# A helical minibinder against a DUF6935 domain-containing protein

The surface that the binder covered on this DUF6935 domain-containing protein ran from a helix bearing aromatic and charged side chains, across several strands, to the loops beside them. The 91-residue binder lay against it with two helices. All structures and outcomes described here were predicted computationally and were not checked by experiment.

Target sequence: MGIFDNIGSPAVQNAQQSSGNRTEDIVFTKLPDNFAEFTALPQAAMDDPFKTAALTVLALCFYPTDKDTCIQMLNFLKGPQPLSTYEQQFLRDRFMDADYVPRSYFSGASPANDYKPSQPYTVRVSENPYSYQDSGYAKLYLQSGGADSPRAVQLRLAKDGKWYLWEQFLLAGIRPPESTDPWA

Starting binder: MSKKKKDSKDDSKDEKEKEEKEKEHQILYYIMRSIKEALWQIQSKLVALLEKYEDNPKASKILKELLKILRILNKIVRIIQPELIKIMEKD

A model of the two together, with the target as the first chain:
């Protein structure tokens, strides 16, 4: 029970009326340097699941250099359901050899250029006709320059009209940079 | 120094048992996550195929039925995972 039971709100109805073909470029002129700057971003209103999906990329970018801030940002995005100890251990394990993965979702980043993003930092977020099939949930897709198919982020609408991060699958199967691949 | 060694030995065994249980719980979490990732990847591929074959009514119908099955599996996993985590946290 809690804030996740707000099915009939205007935010849910607006998302339910989507054609299923929406693609948005979420642009960040500067990446945040800390938690305060992160929460001050316009996208931190989280009134659109596309905003929360793109912010997830930004939060994950902190893990290699500032794990505590990454966790703080992710818990801000997750709201009433913060990361479990199992999720935190999963992140640690995944980032042992995959520091490049979050930046692979920025436009221009590919294995050939060490996942160096183009400016301005841009996360392209897409939906499909099935993205809102489960009431109160959105499943959106982000394309990595290091994967053949997009990766999912699932958001859940709460009573406060915000779309909170439910689960992210952004760290799965992203090819390493060519410069670090002994077989490249 | 003397009696604390016996208590330390018992504490060390308890810590080893706790570590083994935590490893088992983490493996189970990874299995659940792997299942969810596979379901997500299959769904993504089915949607892409549906777009490719939208002009073929028989193929589209089959793909839509597969997507309905996948939706049910995703709902089951979504219900089960939080309950599993609660069980592991109490274990």
């Amino acid at each position: 029970m809690g804030i996740f039971d707000n099915i009939g709100s205007p935010a849910v109805q607006n998302a339910q009326q989507s054609s299923g073909n929406r693609t948005e470029d979420i642009v960040f002129t500067k990446l945040p340097d800390n938690f305060a700057e992160f929460t001050a971003l316009p996208q931190a209103a989280m009134d659109d699941p596309f905003k929360t999906a793109a912010l997830t990329v930004l939060a994950l970018c902190f893990y290699p250099t500032d794990k505590d801030t990454c966790i703080q940002m992710l818990n801000f995005l997750k709201g009433p359901q913060p990361l479990s100890t199992y999720e935190q251990q999963f992140l640690r394990d995944r980032f042992m050899d995959a520091d490049y993965v979050p930046r692979s979702y920025f436009s221009g980043a590919s294995p050939a250029n060490d996942y160096k993003p183009s400016q301005p930092y841009t996360v392209r977020v897409s939906e499909n006709p099935y993205s809102y099939q489960d009431s109160g949930y959105a499943k959106l897709y982000l394309q990595s320059g290091g994967a053949d198919s997009p990766r999912a982020v699932q958001l859940r609408l709460a009573k406060d009209g915000k779309w909170y991060l439910w689960e992210q699958f952004l760290l799965a199967g992203i090819r390493p940079p060519e410069s670090t691949d002994p077989w490249a | 120094m003397s009696k604390k060694k016996k208590d330390s030995k018992d504490d060390s065994k308890d810590e080893k048992e706790k570590e083994e249980k935590e490893k088992e719980h983490q493996i189970l979490y990874y299995i659940m996550r792997s299942i969810k990732e596979a379901l997500w990847q299959i769904q993504s591929k089915l949607v892409a195929l549906l777009e490719k074959y939208e002009d073929n009514p028989k193929a589209s119908k089959i793909l839509k039925e597969l997507l309905k099955i996948l939706r049910i599996l995703n709902k089951i996993v979504r219900i089960i995972q939080p309950e599993l985590i609660k069980i592991m946290e109490k274990d």

Each trial made substitutions in the baseline, meaning the best design up to that point, and was compared with it.

## The target helix and the Tyr130 loop

Trial 1 changed Tyr30 to Lys in the binder's first helix and Lys64 to Arg in its second, and the prediction hardly moved. Tyr30 had rested against target Phe90 and hydrogen-bonded to Asp93. Lysine formed a salt bridge with Asp93 instead, perhaps compensating for the lost packing. Either residue at position 64 only grazed target Tyr130.

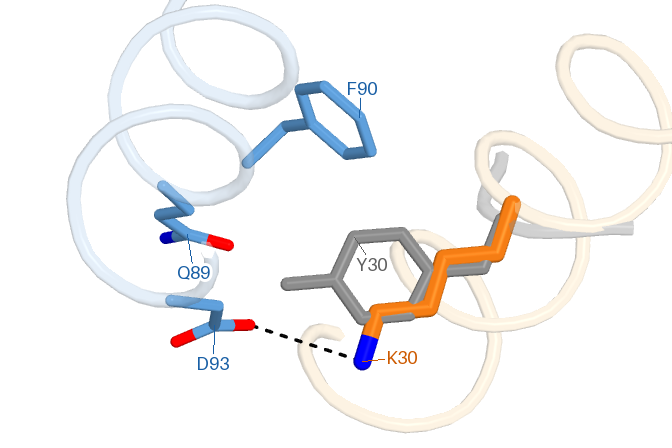
Tyr30 to Lys beside target Gln89, Phe90 and Asp93, with the old side chain gray, the new one orange and target residues blue. Only one of the repeated predictions is pictured each time, with dashes for its possible hydrogen bonds; the text follows the consensus of the predictions, so the two can differ.

Trial 2 combined Leu67 to Tyr, Arg71 to Ile and Glu89 to Tyr, all in the second helix, and the modelled interface deteriorated sharply. Isoleucine lost arginine's salt bridge to target Asp134 and its hydrogen bond to the Gln133 backbone. Tyr67 still met target Tyr130, while binder positions 88 and 89 lost touch with target Tyr86. No single substitution could be blamed.

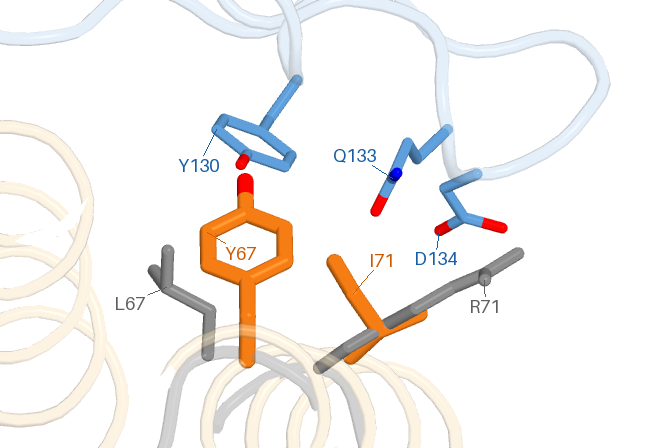
Arg71 to Ile and Leu67 to Tyr beside target Tyr130, Gln133 and Asp134.

In trial 3, Arg33 to Lys with Val77 to Leu came out ahead in the prediction, and both entered the baseline. In the first helix, Lys33 kept arginine's salt bridge to target Glu167, its hydrogen bond to the Gln168 backbone and its packing against Phe90 and Phe169. It also leaned on Glu167 and no longer put a positive charge close to target Arg94. Reduced repulsion was a plausible explanation, although Leu77, which made no lasting target contact, could have contributed.

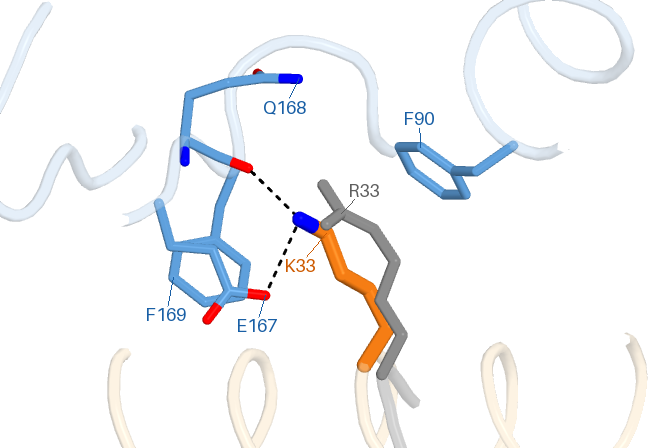
Arg33 to Lys among target Phe90, Glu167, Gln168 and Phe169.

Trial 4, Tyr29 to His and Tyr30 to Gln, was expected to give a weaker binder. His29 still touched target Tyr86 and Glu87, and Gln30 kept the hydrogen bond to Asp93, but neither reached Phe90 as the tyrosines had. Uncovering that hydrophobic ring may have been costly. Binder Arg78 also lost contact with target Trp166.

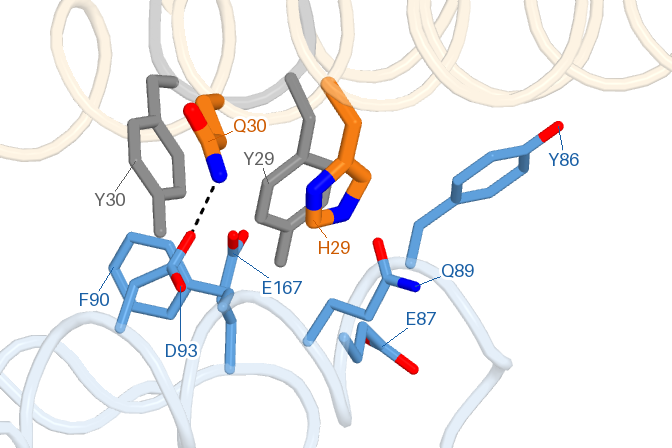
Tyr29 to His and Tyr30 to Gln facing target Tyr86, Glu87, Phe90 and Asp93.

## The strands and their flanking loops

Trial 5 changed Glu37 to Ala and Trp40 to Tyr, further along the first helix, leaving the modelled interaction about as strong. Ala37 stayed against target Phe169. Tyr40 exchanged contact with target Tyr141 for Lys139 and hydrogen-bonded to Gln154. New polar contacts appeared elsewhere too, without a net benefit.

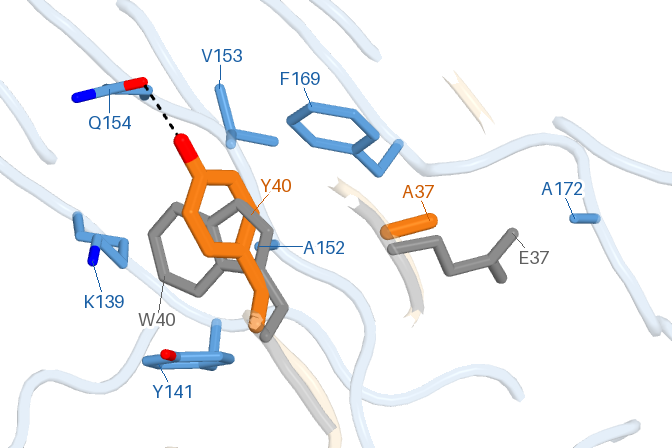
Trp40 to Tyr and Glu37 to Ala near target Lys139, Tyr141, Gln154 and Phe169.

With Leu67 to Phe and Arg71 to Lys in trial 6, the modelled interaction got weaker. Lysine kept the positive charge but lost both the salt bridge to target Asp134 and the hydrogen bond to the Gln133 backbone. Phe67 touched target Gln133 as well as Tyr130. As in trial 2, an aromatic residue at 67 accompanied the loss of Arg71, so their effects could not be separated.

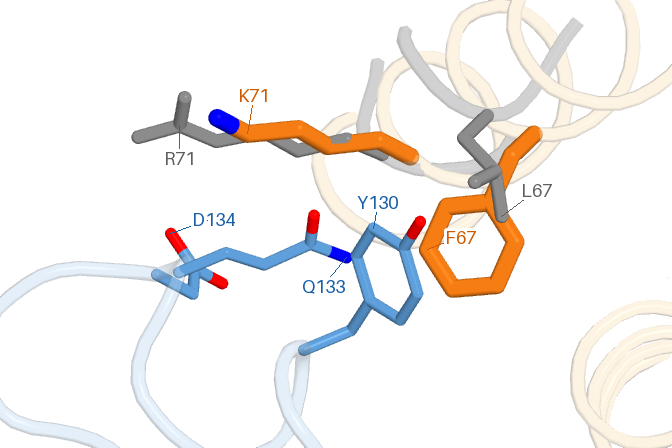
Arg71 to Lys and Leu67 to Phe beside target Tyr130, Gln133 and Asp134.

Trial 7 brought Glu22 to Ile, Glu37 to Tyr and Leu50 to Glu into the first helix and finished level in the prediction. Tyr37 reached beyond target Phe169 to Ala172 and hydrogen-bonded to Arg151. Glu50 added a hydrogen bond to target Tyr130, and Ile22 made no stable contact. The new bonds may only have repaid the cost of stripping water from polar groups.

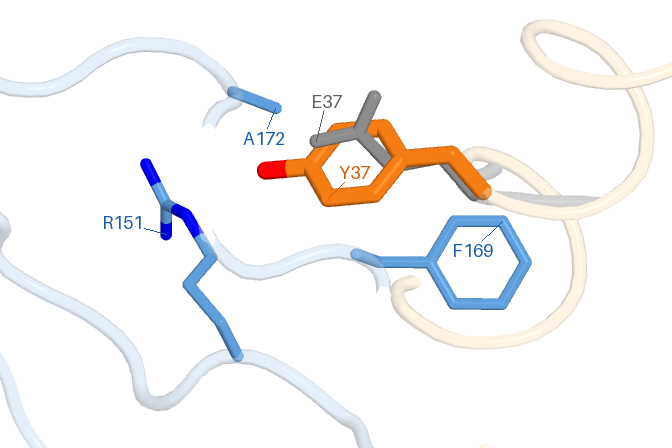
Glu37 to Tyr with target Arg151, Phe169 and Ala172.

Glu51 to Pro and Lys75 to Arg, in trial 8, made little difference to the modelled interface. Position 51, in the first helix, did not engage the target before or after. In the second helix, Arg75 gave up lysine's contact with target Asp134, which suggested that this contact mattered little.

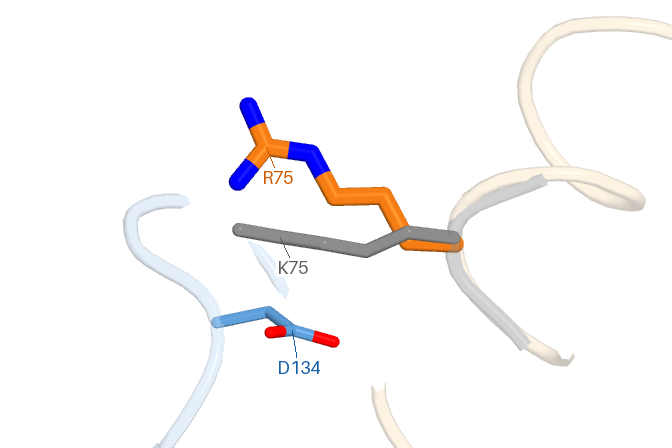
Lys75 to Arg near target Asp134.

Trial 9 changed Tyr29 to Ser and Arg78 to Ile, and came out far behind in the prediction. The small serine touched target Tyr86 but no longer Glu87 or Phe90. In the second helix, Ile78 lost arginine's salt bridge to target Asp134 and its packing against Tyr137 and Trp166. Binder Tyr30 also let go of target Asp93. Shortening side chains on both helices probably left too much surface uncovered.

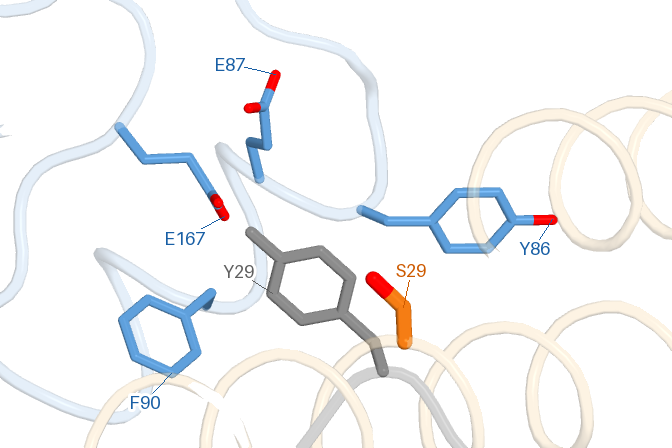
Tyr29 to Ser facing target Tyr86, Glu87, Phe90 and Glu167.

Trial 10 changed Trp40 to Asn and the terminal Asp91 to Gln. The modelled interface improved, and both were carried forward. Asn40 left target Tyr141, stayed against Ala152 and Phe169, and hydrogen-bonded to Lys139, while binder Glu37 gained contact with target Ala172. A compact amide may have suited this partly polar site better than tryptophan or tyrosine. Gln91 had no lasting target contact, but its share was not tested separately.

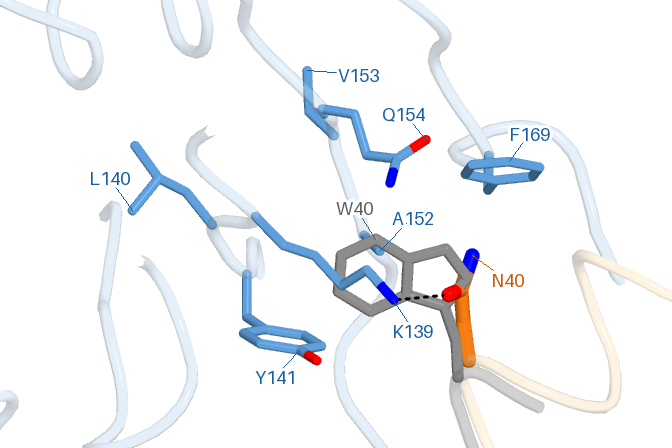
Trp40 to Asn among target Lys139, Tyr141, Ala152 and Phe169.

## Around target Glu167 and Pro150

After Lys36 to Gln and Glu89 to Pro in trial 11, the modelled interface deteriorated. Gln36, in the first helix, remained against target Phe169 but lost the salt bridge to Glu167. Glu89 had brushed target Ser84, Thr85 and Tyr86, whereas proline brushed only Tyr86. Proline lacks a backbone amide hydrogen and may have disturbed the end of the second helix, so the missing bridge was not necessarily the cause.

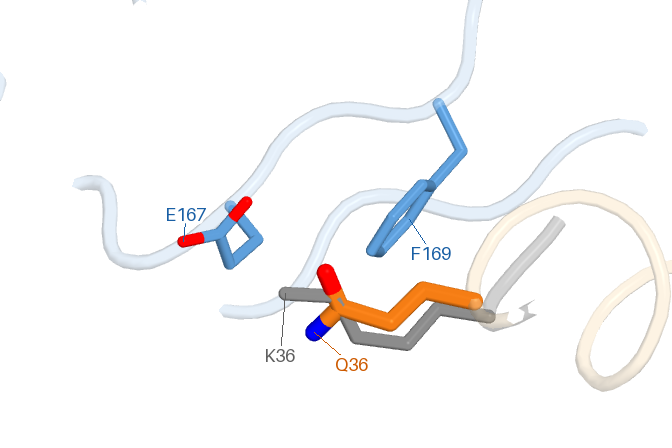
Lys36 to Gln beside target Glu167 and Phe169.

Trial 12 combined Lys36 to Ala, Ser44 to Tyr and Leu84 to Lys, and was expected to bind about as well as the baseline. In the first helix, Tyr44 lay against target Tyr141 and Pro150, which serine had scarcely reached. Ala36 lost the bridge to target Glu167, and Lys84 stayed off the target. Binder Pro82 replaced Met88 against target Tyr86. Gains and losses may have cancelled.

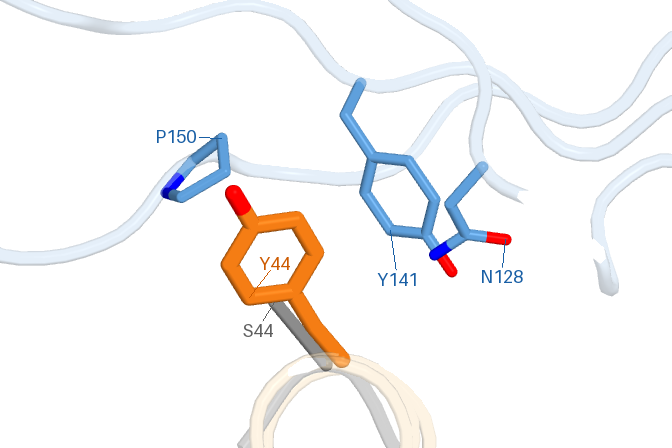
Ser44 to Tyr near target Asn128, Tyr141 and Pro150.

Trial 13 combined Met1 to Asn, Glu22 to Gln and Ser44 to Tyr. The modelled interaction got stronger, and all three joined the baseline. Tyr44 again covered target Tyr141 and Pro150, and binder Gln41 gained hydrogen bonds to target Ser149 and the Pro150 backbone. Gln22 settled against target Tyr86, which glutamate had only skimmed, while Asn1 made no stable contact. Added packing at both sites probably helped, though Tyr44 had brought no net gain with its partners in trial 12.

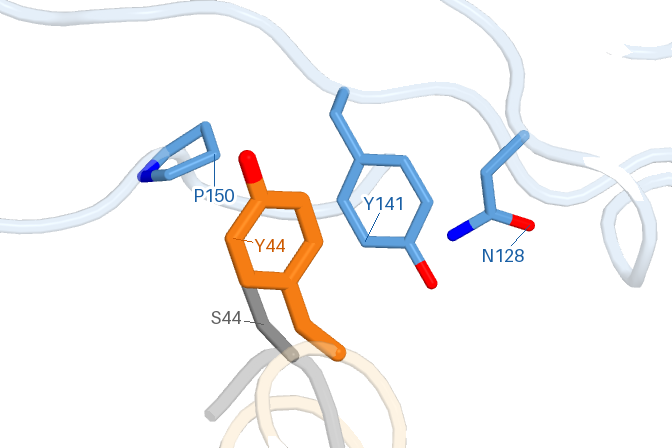
Ser44 to Tyr with target Asn128, Tyr141 and Pro150.

In trial 14, Lys36 to Ala with Lys45 to Asn left the prediction essentially unchanged. Alanine kept contact with target Phe169 without bridging to Glu167, and Asn45 just reached target Ser149. The bridge therefore looked dispensable, pointing to Pro89 as the likelier problem in trial 11.

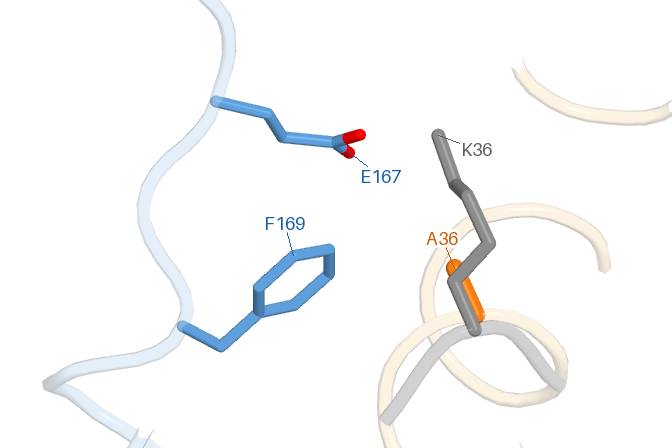
Lys36 to Ala beside target Glu167 and Phe169.

## The target's acidic side chains

Trial 15 changed Tyr30 to Lys, Lys36 to Ala and Lys58 to Ser, and the modelled interface held steady. Lys30 paired with target Asp93 and this time also lay against Phe90, so its long chain apparently stood in for the ring. Ala36 again lacked the bridge to target Glu167, and position 58 stayed clear of the target.

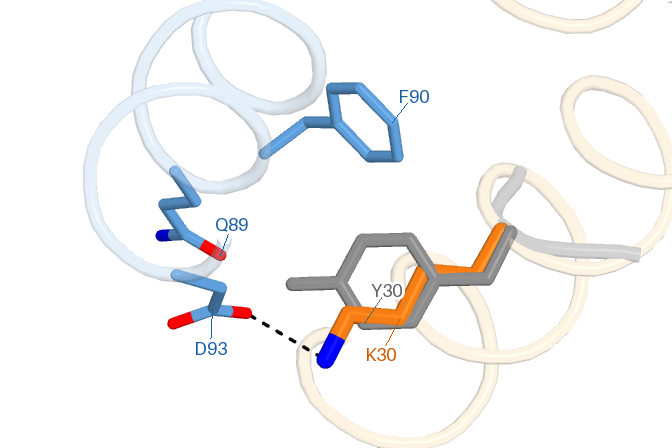
Tyr30 to Lys facing target Gln89, Phe90 and Asp93.

Gln26 to Met and Lys36 to Glu, in trial 16, came out neither ahead nor behind in the prediction. Met26 kept the first helix's packing against target Tyr86 and Gln89 but lost a hydrogen bond to the Tyr86 backbone. Glu36 still touched target Phe169 and placed a negative charge near Glu167. Tolerance of this reversal suggested that charge mattered little at position 36.

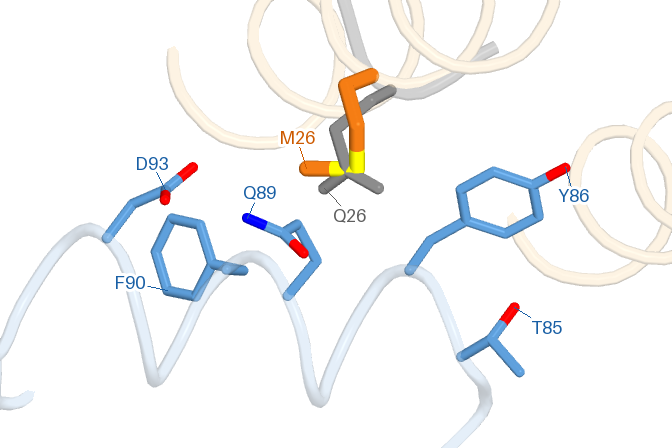
Gln26 to Met near target Thr85, Tyr86, Gln89 and Phe90.

Trial 17 changed Glu65 to Gly and Arg71 to Val, with no clear change in predicted binding. Val71 touched target Gln133 but lost the hydrogen bond to its backbone and the bridge to Asp134. Position 65 did not engage the target. Since those bonds could be spared here, the aromatic residues at 67 became more likely contributors to the setbacks in trials 2 and 6, although their contacts did not show why.

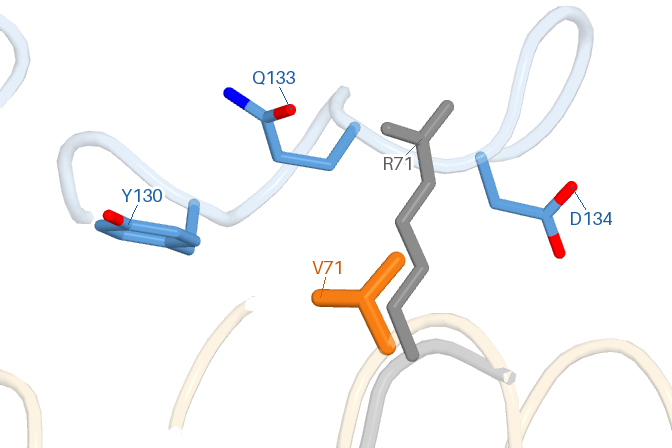
Arg71 to Val beside target Tyr130, Gln133 and Asp134.

## The whole interface

The best design came from trial 13. It carried Met1 to Asn, Glu22 to Gln, Arg33 to Lys, Trp40 to Asn, Ser44 to Tyr, Val77 to Leu and Asp91 to Gln. Its interface was predicted with confidence, and it was expected to be a much stronger binder than the starting design.

Final binder: NSKKKKDSKDDSKDEKEKEEKQKEHQILYYIMKSIKEALNQIQYKLVALLEKYEDNPKASKILKELLKILRILNKILRIIQPELIKIMEKQ

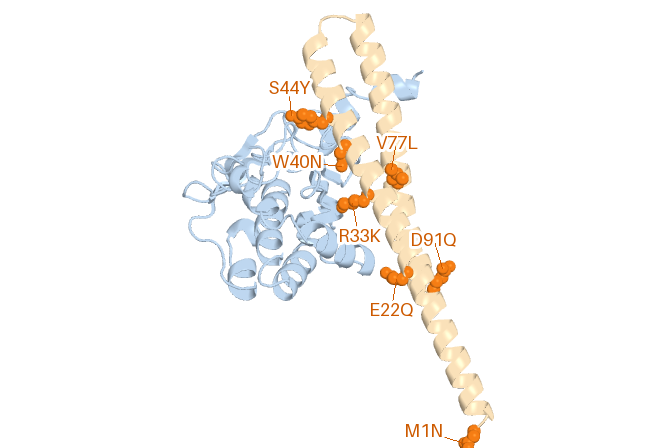
The final complex, with the target pale blue, the binder pale orange and side chains that differ from the start as orange spheres.

The predictions favored a binder that covered the target's exposed rings and met the polar groups between them, though no substitution was tested alone. Over target Tyr86 and Phe90, this meant Gln22, Tyr29, and tyrosine or lysine at 30 to reach Asp93. In the center, they favored Lys33, pairing with target Glu167 while clear of Arg94, a compact Asn40 bonded to target Lys139, and Tyr44 over target Tyr141 and Pro150. On the second helix, they favored keeping Leu67 against target Tyr130 and the long, charged Arg78 across target Asp134, Tyr137 and Trp166.

Binder positions 36, 37 and 75 tolerated change, and 71 accepted valine. The changes to avoid, judging from the combinations that fell behind in the prediction, were smaller side chains at 29, a short hydrophobic one at 78, aromatic rings at 67, and proline or tyrosine at 89.